Interviewer: What is the target?

Designer: A cystatin-B-like protein from the spadefoot toad Pelobates, possibly just one domain of it.

Interviewer: The target sequence is MSVNRQDSRVFGSLHMAQIYPIDLTRHPSPFHGGWNPLQPSNDEIQRMCNAVRNEVQIYERRIFQVFRAVQYRTQVLSWTTHFIKVYVGGNEFVHVKVHKDIEKNVHLICYVSGKTGSAPIMYF

The starting binder, a 68-residue minibinder, is SIKEFKEEAKRLIEQLKKKPRSPEVQQAISYLSDLLVLLNKLDDDEDPGYYRRGFEKVKKRIEELINQ

Structure prediction before any mutation:
Amino acid sequence: MSVNRQDSRVFGSLHMAQIYPIDLTRHPSPFHGGWNPLQPSNDEIQRMCNAVRNEVQIYERRIFQVFRAVQYRTQVLSWTTHFIKVYVGGNEFVHVKVHKDIEKNVHLICYVSGKTGSAPIMYF
Amino acid sequence: SIKEFKEEAKRLIEQLKKKPRSPEVQQAISYLSDLLVLLNKLDDDEDPGYYRRGFEKVKKRIEELINQ
Repeated sequence: MSVNRQDSRVFGSLHMAQIYPIDLTRHPSPFHGGWNPLQPSNDEIQRMCNAVRNEVQIYERRIFQVFRAVQYRTQVLSWTTHFIKVYVGGNEFVHVKVHKDIEKNVHLICYVSGKTGSAPIMYF
Repeated sequence: SIKEFKEEAKRLIEQLKKKPRSPEVQQAISYLSDLLVLLNKLDDDEDPGYYRRGFEKVKKRIEELINQ
């Protein structure tokens, strides 16, 4: 089966007809609440990434030697969603979309792989 | 029930897909898609109230987008 797109970048979400990242800095919407400024990673963000690392590795069919969160953005509406830029070695980054529920359990919503260090964190 | 909530979200997504594409319509579809992912992580007997309350905050706007 041929894949015309690298749709492995989005897991767990129902697909729109196209996977199309939205630059919320250029297309703000009151419906989605705040698209908060880029922030450097910290220990709490790294713990969130660690909680979803195995699931990302399963979907990627890879074992990452490095899985270091470097930056993140949040979107706050009904709940807070974290969009985290994760260094995975070499010149490769993965952006993960995660939710921490009221019981503090961390859930992977989806992720996008094959990013460079210069790729901005976009809404997906 | 969680099942009924999931079906409601799926119906709204299908209705939004019939609308002309716009950033806000795309954002609403993404929100509902994320909601479905989160609901799928719940056990069938869990209370989805946390997610229901969040959805209620945006439900009116979603319906407005569908009815435009």

Where do they meet?

Designer: The binder's second and third helices lie across target strands bearing Lys97, His99, His107 and Ile109, and loops bearing Phe31, Leu77, Ser78 and Trp79. All structures and outcomes here are model predictions, so experiments might show something different. Each variant is compared with the parent, the best design so far.

Interviewer: Binder Ala28, in helix 2, rests against target Phe31. What happens to binding with Ala28→Ser?

Designer: It likely goes up, and this becomes the parent. Serine keeps the same contact while adding a hydroxyl, so the contacts don't explain the gain.

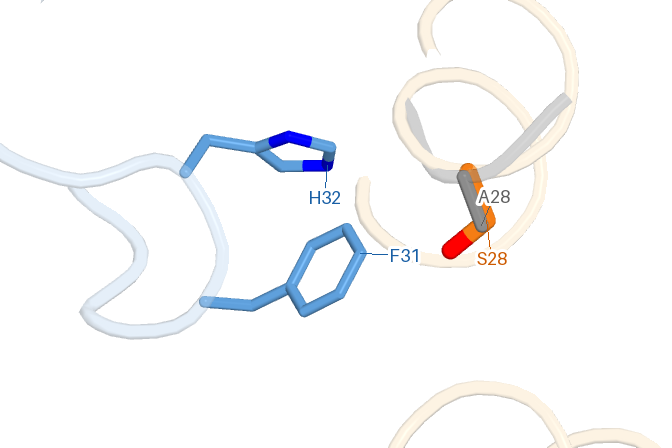
Ala28→Ser near target Phe31 and His32, with the old side chain gray, the new one orange and target residues blue. Throughout, dashed lines are the polar contacts of just the one model drawn; the description keeps to bonds found in a majority of the models.

Interviewer: Binder Leu38, also in helix 2, touches target Trp79 and His99. Does Leu38→Gly reduce the hold?

Designer: Yes, the predicted hold is greatly reduced, with no reliable placement on the target. Glycine probably leaves a hole beside those rings and loosens the helix.

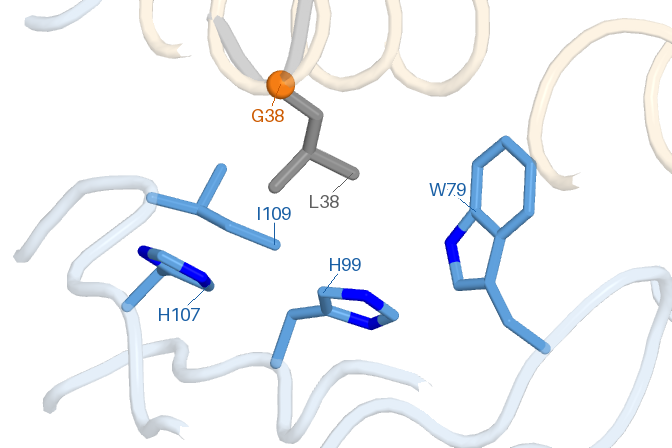
Leu38→Gly laid onto the parent's pose, with target Trp79 and His99.

Interviewer: Binder Asp34 forms a salt bridge with target Lys97 and touches Ile109, while Gly54's backbone, in helix 3, hydrogen-bonds to target Ser78. Does Asp34→Tyr + Gly54→Tyr make a weaker binder?

Designer: Yes, far weaker in the prediction, and its position is uncertain. Losing the charge pair or crowding target Ser78 could each be responsible.

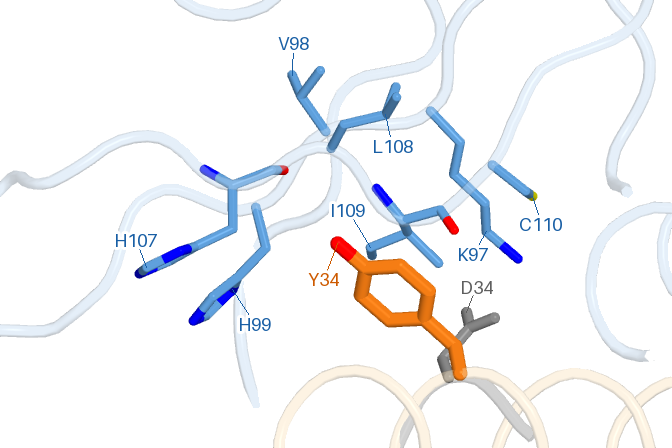
Asp34→Tyr laid onto the parent's pose, with target Lys97, His99 and Ile109.

Interviewer: Binder Ser33 has no steady target contact. Is Ser33→Trp beneficial, detrimental or neutral?

Designer: Predicted to be strongly detrimental. Tryptophan reaches target His99, His107 and Ile109, but in a different pose. Its bulk may be incompatible with the original fit.

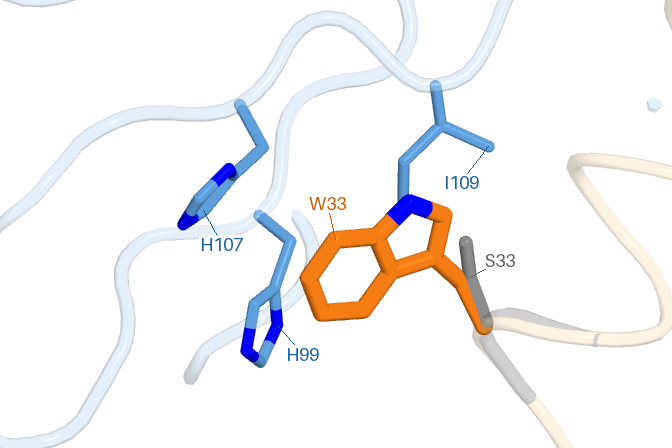
Ser33→Trp with target His99, His107 and Ile109, the old binder laid onto the new pose.

Interviewer: Binder Gln26 touches target Ile22. Binder Tyr31 meets target Leu77 and Trp79 and hydrogen-bonds to Ser78, and binder Leu38 meets Trp79 and His99. What happens with Gln26→Met + Tyr31→Phe + Leu38→Phe?

Designer: Binding likely goes down, and the pose shifts. Methionine meets target Tyr20, and the phenylalanines keep the Trp79 contact, but binder position 31 loses its bond to Ser78. The missing hydroxyl may matter, though no swap is isolated.

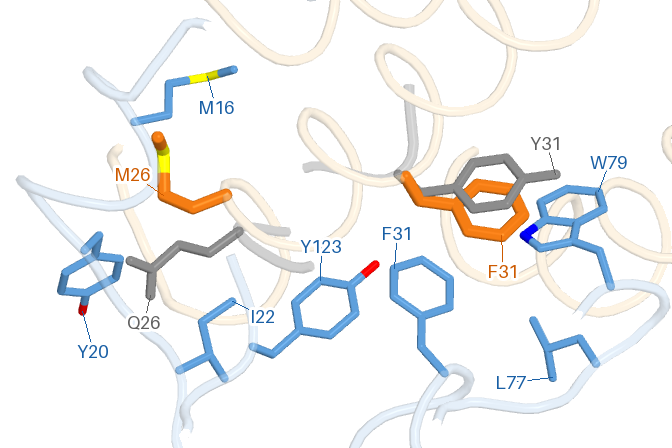
Tyr31→Phe and Gln26→Met, with target Tyr20, Ile22, Phe31, Leu77 and Trp79.

Interviewer: Binder Val58, in helix 3, touches target Phe31 and Leu77. Does Val58→Ala loosen the grip?

Designer: Yes, the modelled grip loosens. Alanine reaches only Phe31, and binder Tyr31 and Gly54 both lose their hydrogen bonds to target Ser78. Valine's bulk may help seat that loop.

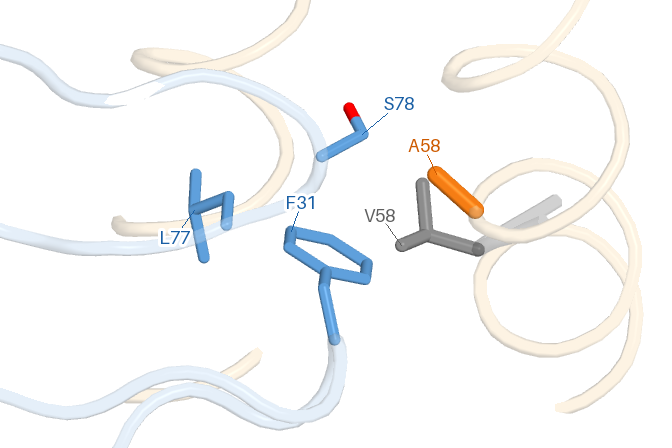
Val58→Ala with target Phe31, Leu77 and Ser78.

Interviewer: Binder Asn40 grazes target Phe11, and Glu46, in a loop, has no steady partner. Is Asn40→His + Glu46→Lys a weaker binder?

Designer: No, it is predicted to be stronger, and becomes the parent. Histidine only brushes target Val10, and lysine has no lasting contact. Elsewhere, binder Gln27 gains target Pro30 and a hydrogen bond to the His27 backbone, and binder Tyr50 gains Trp79, while Val58 loses Leu77. The benefit may be indirect, and neither swap can claim it alone.

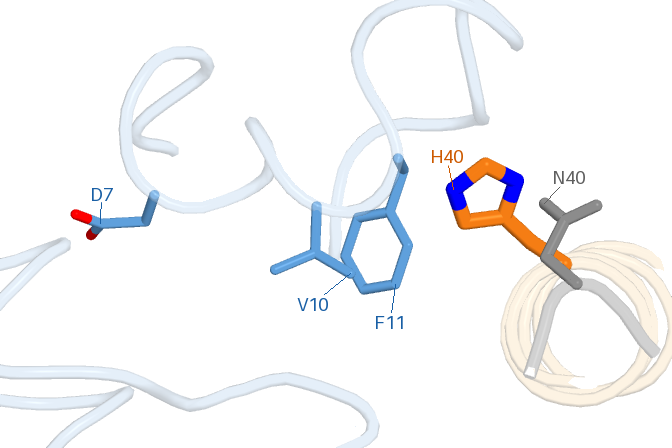
Asn40→His with target Asp7, Val10 and Phe11.

Interviewer: Binder Gln27 now touches target Ile22, Leu24, Pro30 and Tyr123, and hydrogen-bonds to the backbone of His27 and Pro28. Which label fits Gln27→Glu?

Designer: Roughly neutral, as computed, so the parent stays. Glutamate's side chain cannot donate to backbone carbonyls, but it hydrogen-bonds to target Ser29 and Gln75 instead. Binder Lys46 also pairs with target Glu103. Gains and losses seem to balance.

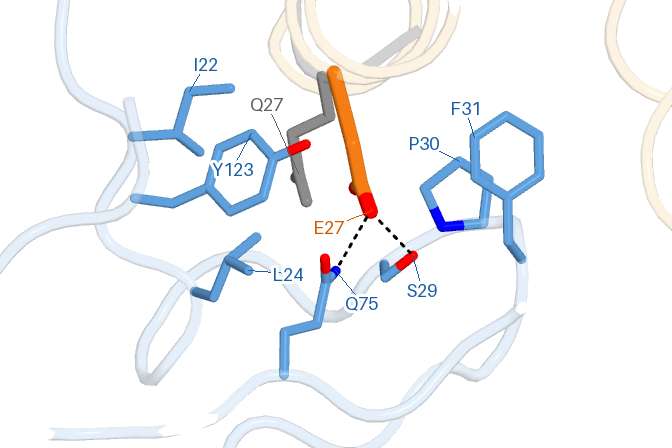
Gln27→Glu with target Ser29, Pro30, Gln75 and Tyr123.

Interviewer: Binder Lys41 pairs with target Glu55 and touches His107. Binder Tyr51 lies against target Trp79 and hydrogen-bonds to His99. What does Lys41→Arg + Tyr51→Arg do to binding?

Designer: It likely drops sharply, with no dependable pose. Arginine preserves the charge at 41, so I suspect the lost aromatic ring at 51, but the pair can't settle that.

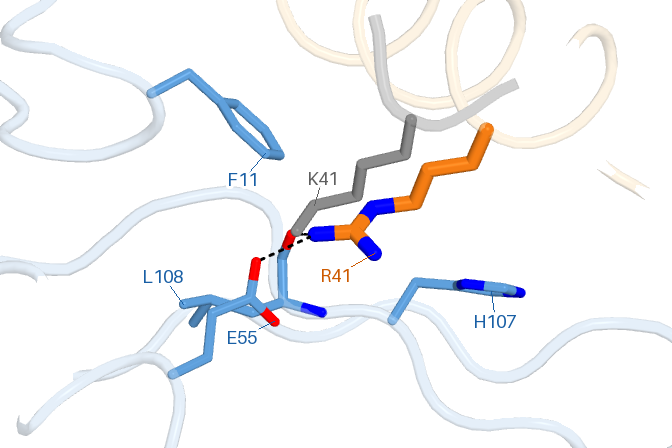
Lys41→Arg with target Glu55 and His107.

Interviewer: Binder Gln26 skims target Tyr20 and Ile22, Ser28 skims target Pro30 and Phe31, and Gly54 bonds to target Ser78. Does Gln26→Asn + Ser28→Ala + Gly54→Glu reduce the hold?

Designer: Yes, a large reduction is expected. Asparagine has no steady contact, alanine meets target Phe31, and glutamate presses against Ser78 without the backbone bond. The pose shifts, perhaps to make room at 54, though an earlier gain is also undone at 28.

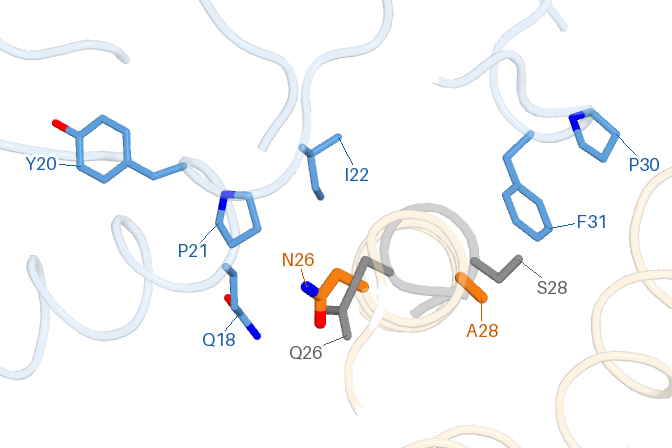
Gln26→Asn and Ser28→Ala, with target Tyr20, Ile22, Pro30 and Phe31.

Interviewer: Binder Glu24 touches target Pro30, Gln26 has those light contacts, and Ile62 touches target Phe31. Does Glu24→Arg + Gln26→Met + Ile62→Ala weaken the binder?

Designer: Yes, greatly, by prediction. None of the new residues keeps a steady contact, the pose shifts, and binder Val58 loses target Phe31 too. Uncovering that ring plausibly contributes.

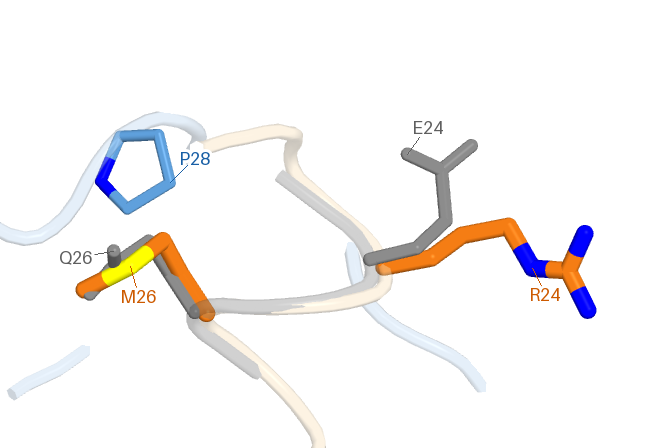
Gln26→Met and Glu24→Arg near target Pro28, the old binder laid onto the new pose.

Interviewer: Binder Arg61, in helix 3, lies against target Pro30 and Phe31. How would you label Arg61→Tyr?

Designer: Strongly detrimental in the model. Tyrosine keeps both contacts, but binder Glu24 loses Pro30 and Ile62 loses Phe31. A rigid ring may disturb its neighbors' fit.

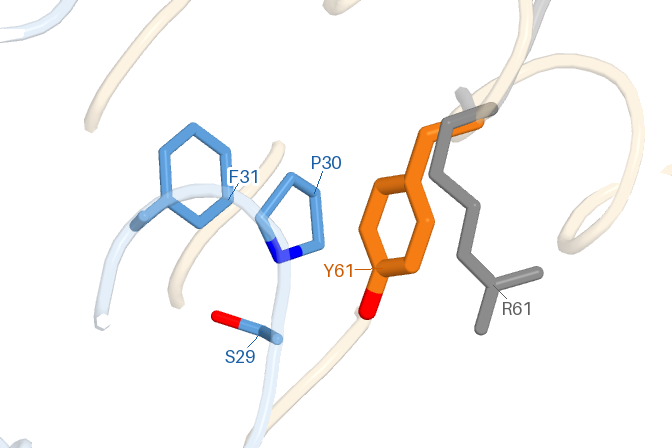
Arg61→Tyr with target Ser29, Pro30 and Phe31.

Interviewer: Binder Gln27 bonds to the target's His27 loop, while Ile29 has no steady target contact. What happens with Gln27→Glu + Ile29→Asp?

Designer: Binding likely falls steeply, and no convincing pose emerges. Gln27→Glu alone is about neutral, which points to Ile29→Asp or the combination. Aspartate may destabilize the binder's own helical packing.

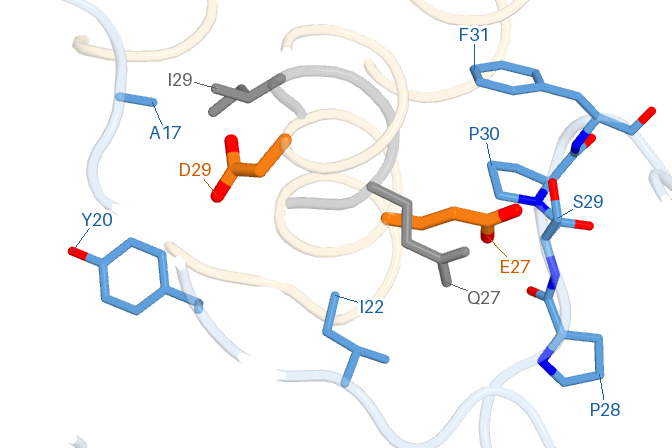
Gln27→Glu and Ile29→Asp laid onto the parent's pose, with target Tyr20, Ile22, Pro30 and Phe31.

Interviewer: Back at binder Arg61, beside target Pro30 and Phe31, does Arg61→Ile reduce the hold?

Designer: Yes, the predicted hold is reduced, though less than with tyrosine. Isoleucine keeps Phe31 but loses Pro30, probably for lack of reach.

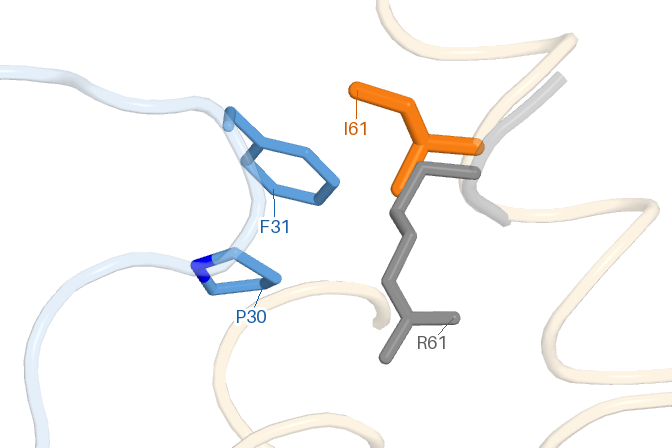
Arg61→Ile with target Pro30 and Phe31.

Interviewer: Binder Lys10, in helix 1, has no steady contact, Glu24 touches target Pro30, and Ser30 touches target Tyr123. Does Lys10→Arg + Glu24→Ala + Ser30→Asn make a weaker binder?

Designer: No, a stronger one is predicted, and it becomes the parent. Arginine grazes target Val3, alanine and asparagine keep the old partners, and binder Gln26 settles against target Ile22. These small changes don't reveal which swap helps.

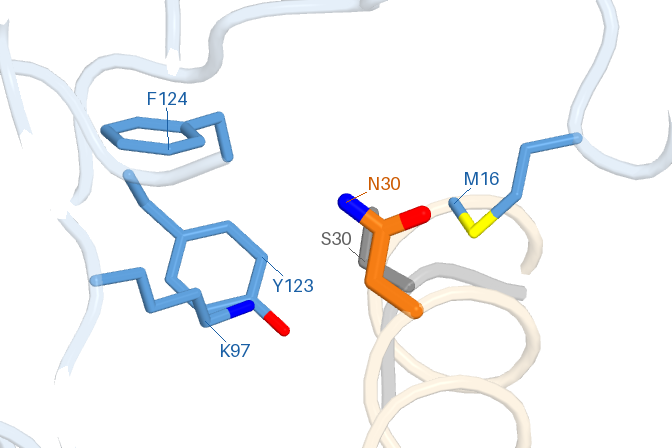
Ser30→Asn with target Lys97, Tyr123 and Phe124.

Interviewer: Binder Arg61 still touches target Pro30 and Phe31. Choose a label for Arg61→Lys.

Designer: About neutral in the prediction, so the parent is kept. Lysine retains both contacts. Taken with tyrosine and isoleucine, this suggests a preference for a long, flexible side chain, perhaps also a positive charge.

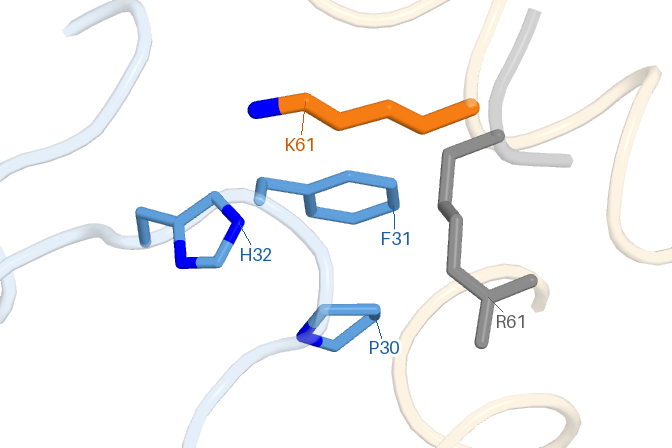
Arg61→Lys with target Pro30, Phe31 and His32.

Interviewer: Binder Asn30 touches target Tyr123, Leu38 meets target Trp79, His99 and His107, and Gly54 bonds to target Ser78. What happens with Asn30→Arg + Leu38→His + Gly54→Lys?

Designer: Binding likely goes far down. Arginine adds target Phe124, but histidine meets His99 and Ile109 without Trp79, and lysine loses the Ser78 bond. Binder Tyr50 also leaves Trp79, so disruption around that loop is a plausible cause.

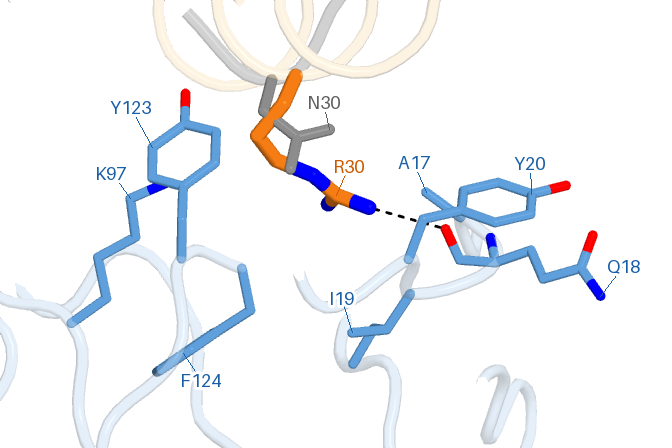
Asn30→Arg with target Lys97, Tyr123 and Phe124.

Interviewer: Binder Asn30 rests on target Tyr123, Val37 brushes target Leu108 and Ile109, and Tyr51 engages target Trp79 and His99. Does Asn30→Met + Val37→Asp + Tyr51→Val reduce the hold?

Designer: Yes, the computed hold is much reduced, and the placement is unreliable. Valine lacks tyrosine's ring and hydroxyl, and aspartate puts charge beside nonpolar residues. Either could contribute.

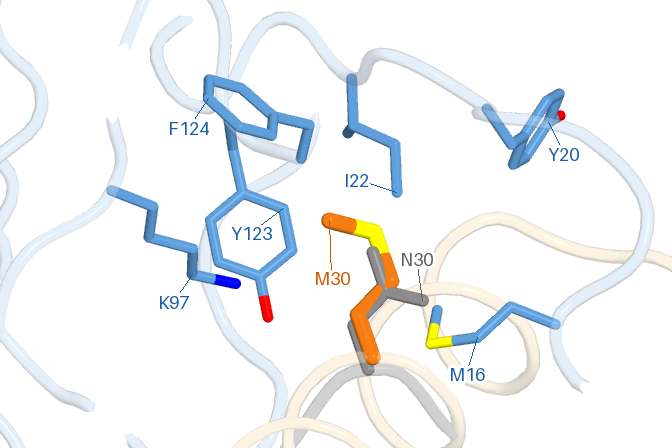
Asn30→Met laid onto the parent's pose, with target Lys97, Tyr123 and Phe124.

Interviewer: Which design is best overall?

Designer: The one carrying Lys10→Arg + Glu24→Ala + Ala28→Ser + Ser30→Asn + Asn40→His + Glu46→Lys. It is predicted to bind far better than the start, with a confidently modelled interface. Its sequence is SIKEFKEEARRLIEQLKKKPRSPAVQQSINYLSDLLVLLHKLDDDKDPGYYRRGFEKVKKRIEELINQ

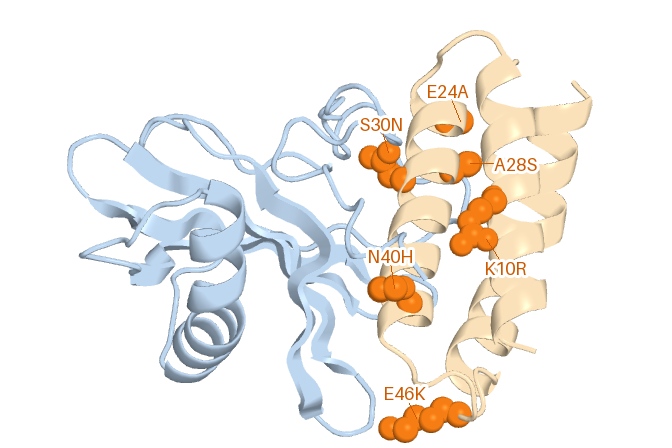
The final complex, with the target pale blue, the binder pale orange and side chains that differ from the start as orange spheres.

Interviewer: What does this target want from a binder?

Designer: The predictions favor nonpolar cover for target Trp79 and Phe31. Binder Leu38 and Tyr51 supply it around Trp79 and His99, Val58 and Ile62 meet Phe31, and Tyr31 spans both patches. Position 61 suits arginine or lysine, and 27 accepts glutamine or glutamate. The best design also keeps binder Asp34 paired with target Lys97, Lys41 with Glu55, and Gly54 close to Ser78, although those positions are only changed alongside others.

The predicted gains come from modest swaps around this core. The predictions argue against shrinking 38 or 58, tryptophan at 33, and tyrosine or isoleucine at 61. With less certainty, since the swaps come in groups, they discourage replacing Tyr51, adding a large side chain at 54, or putting aspartate at 29 or 37.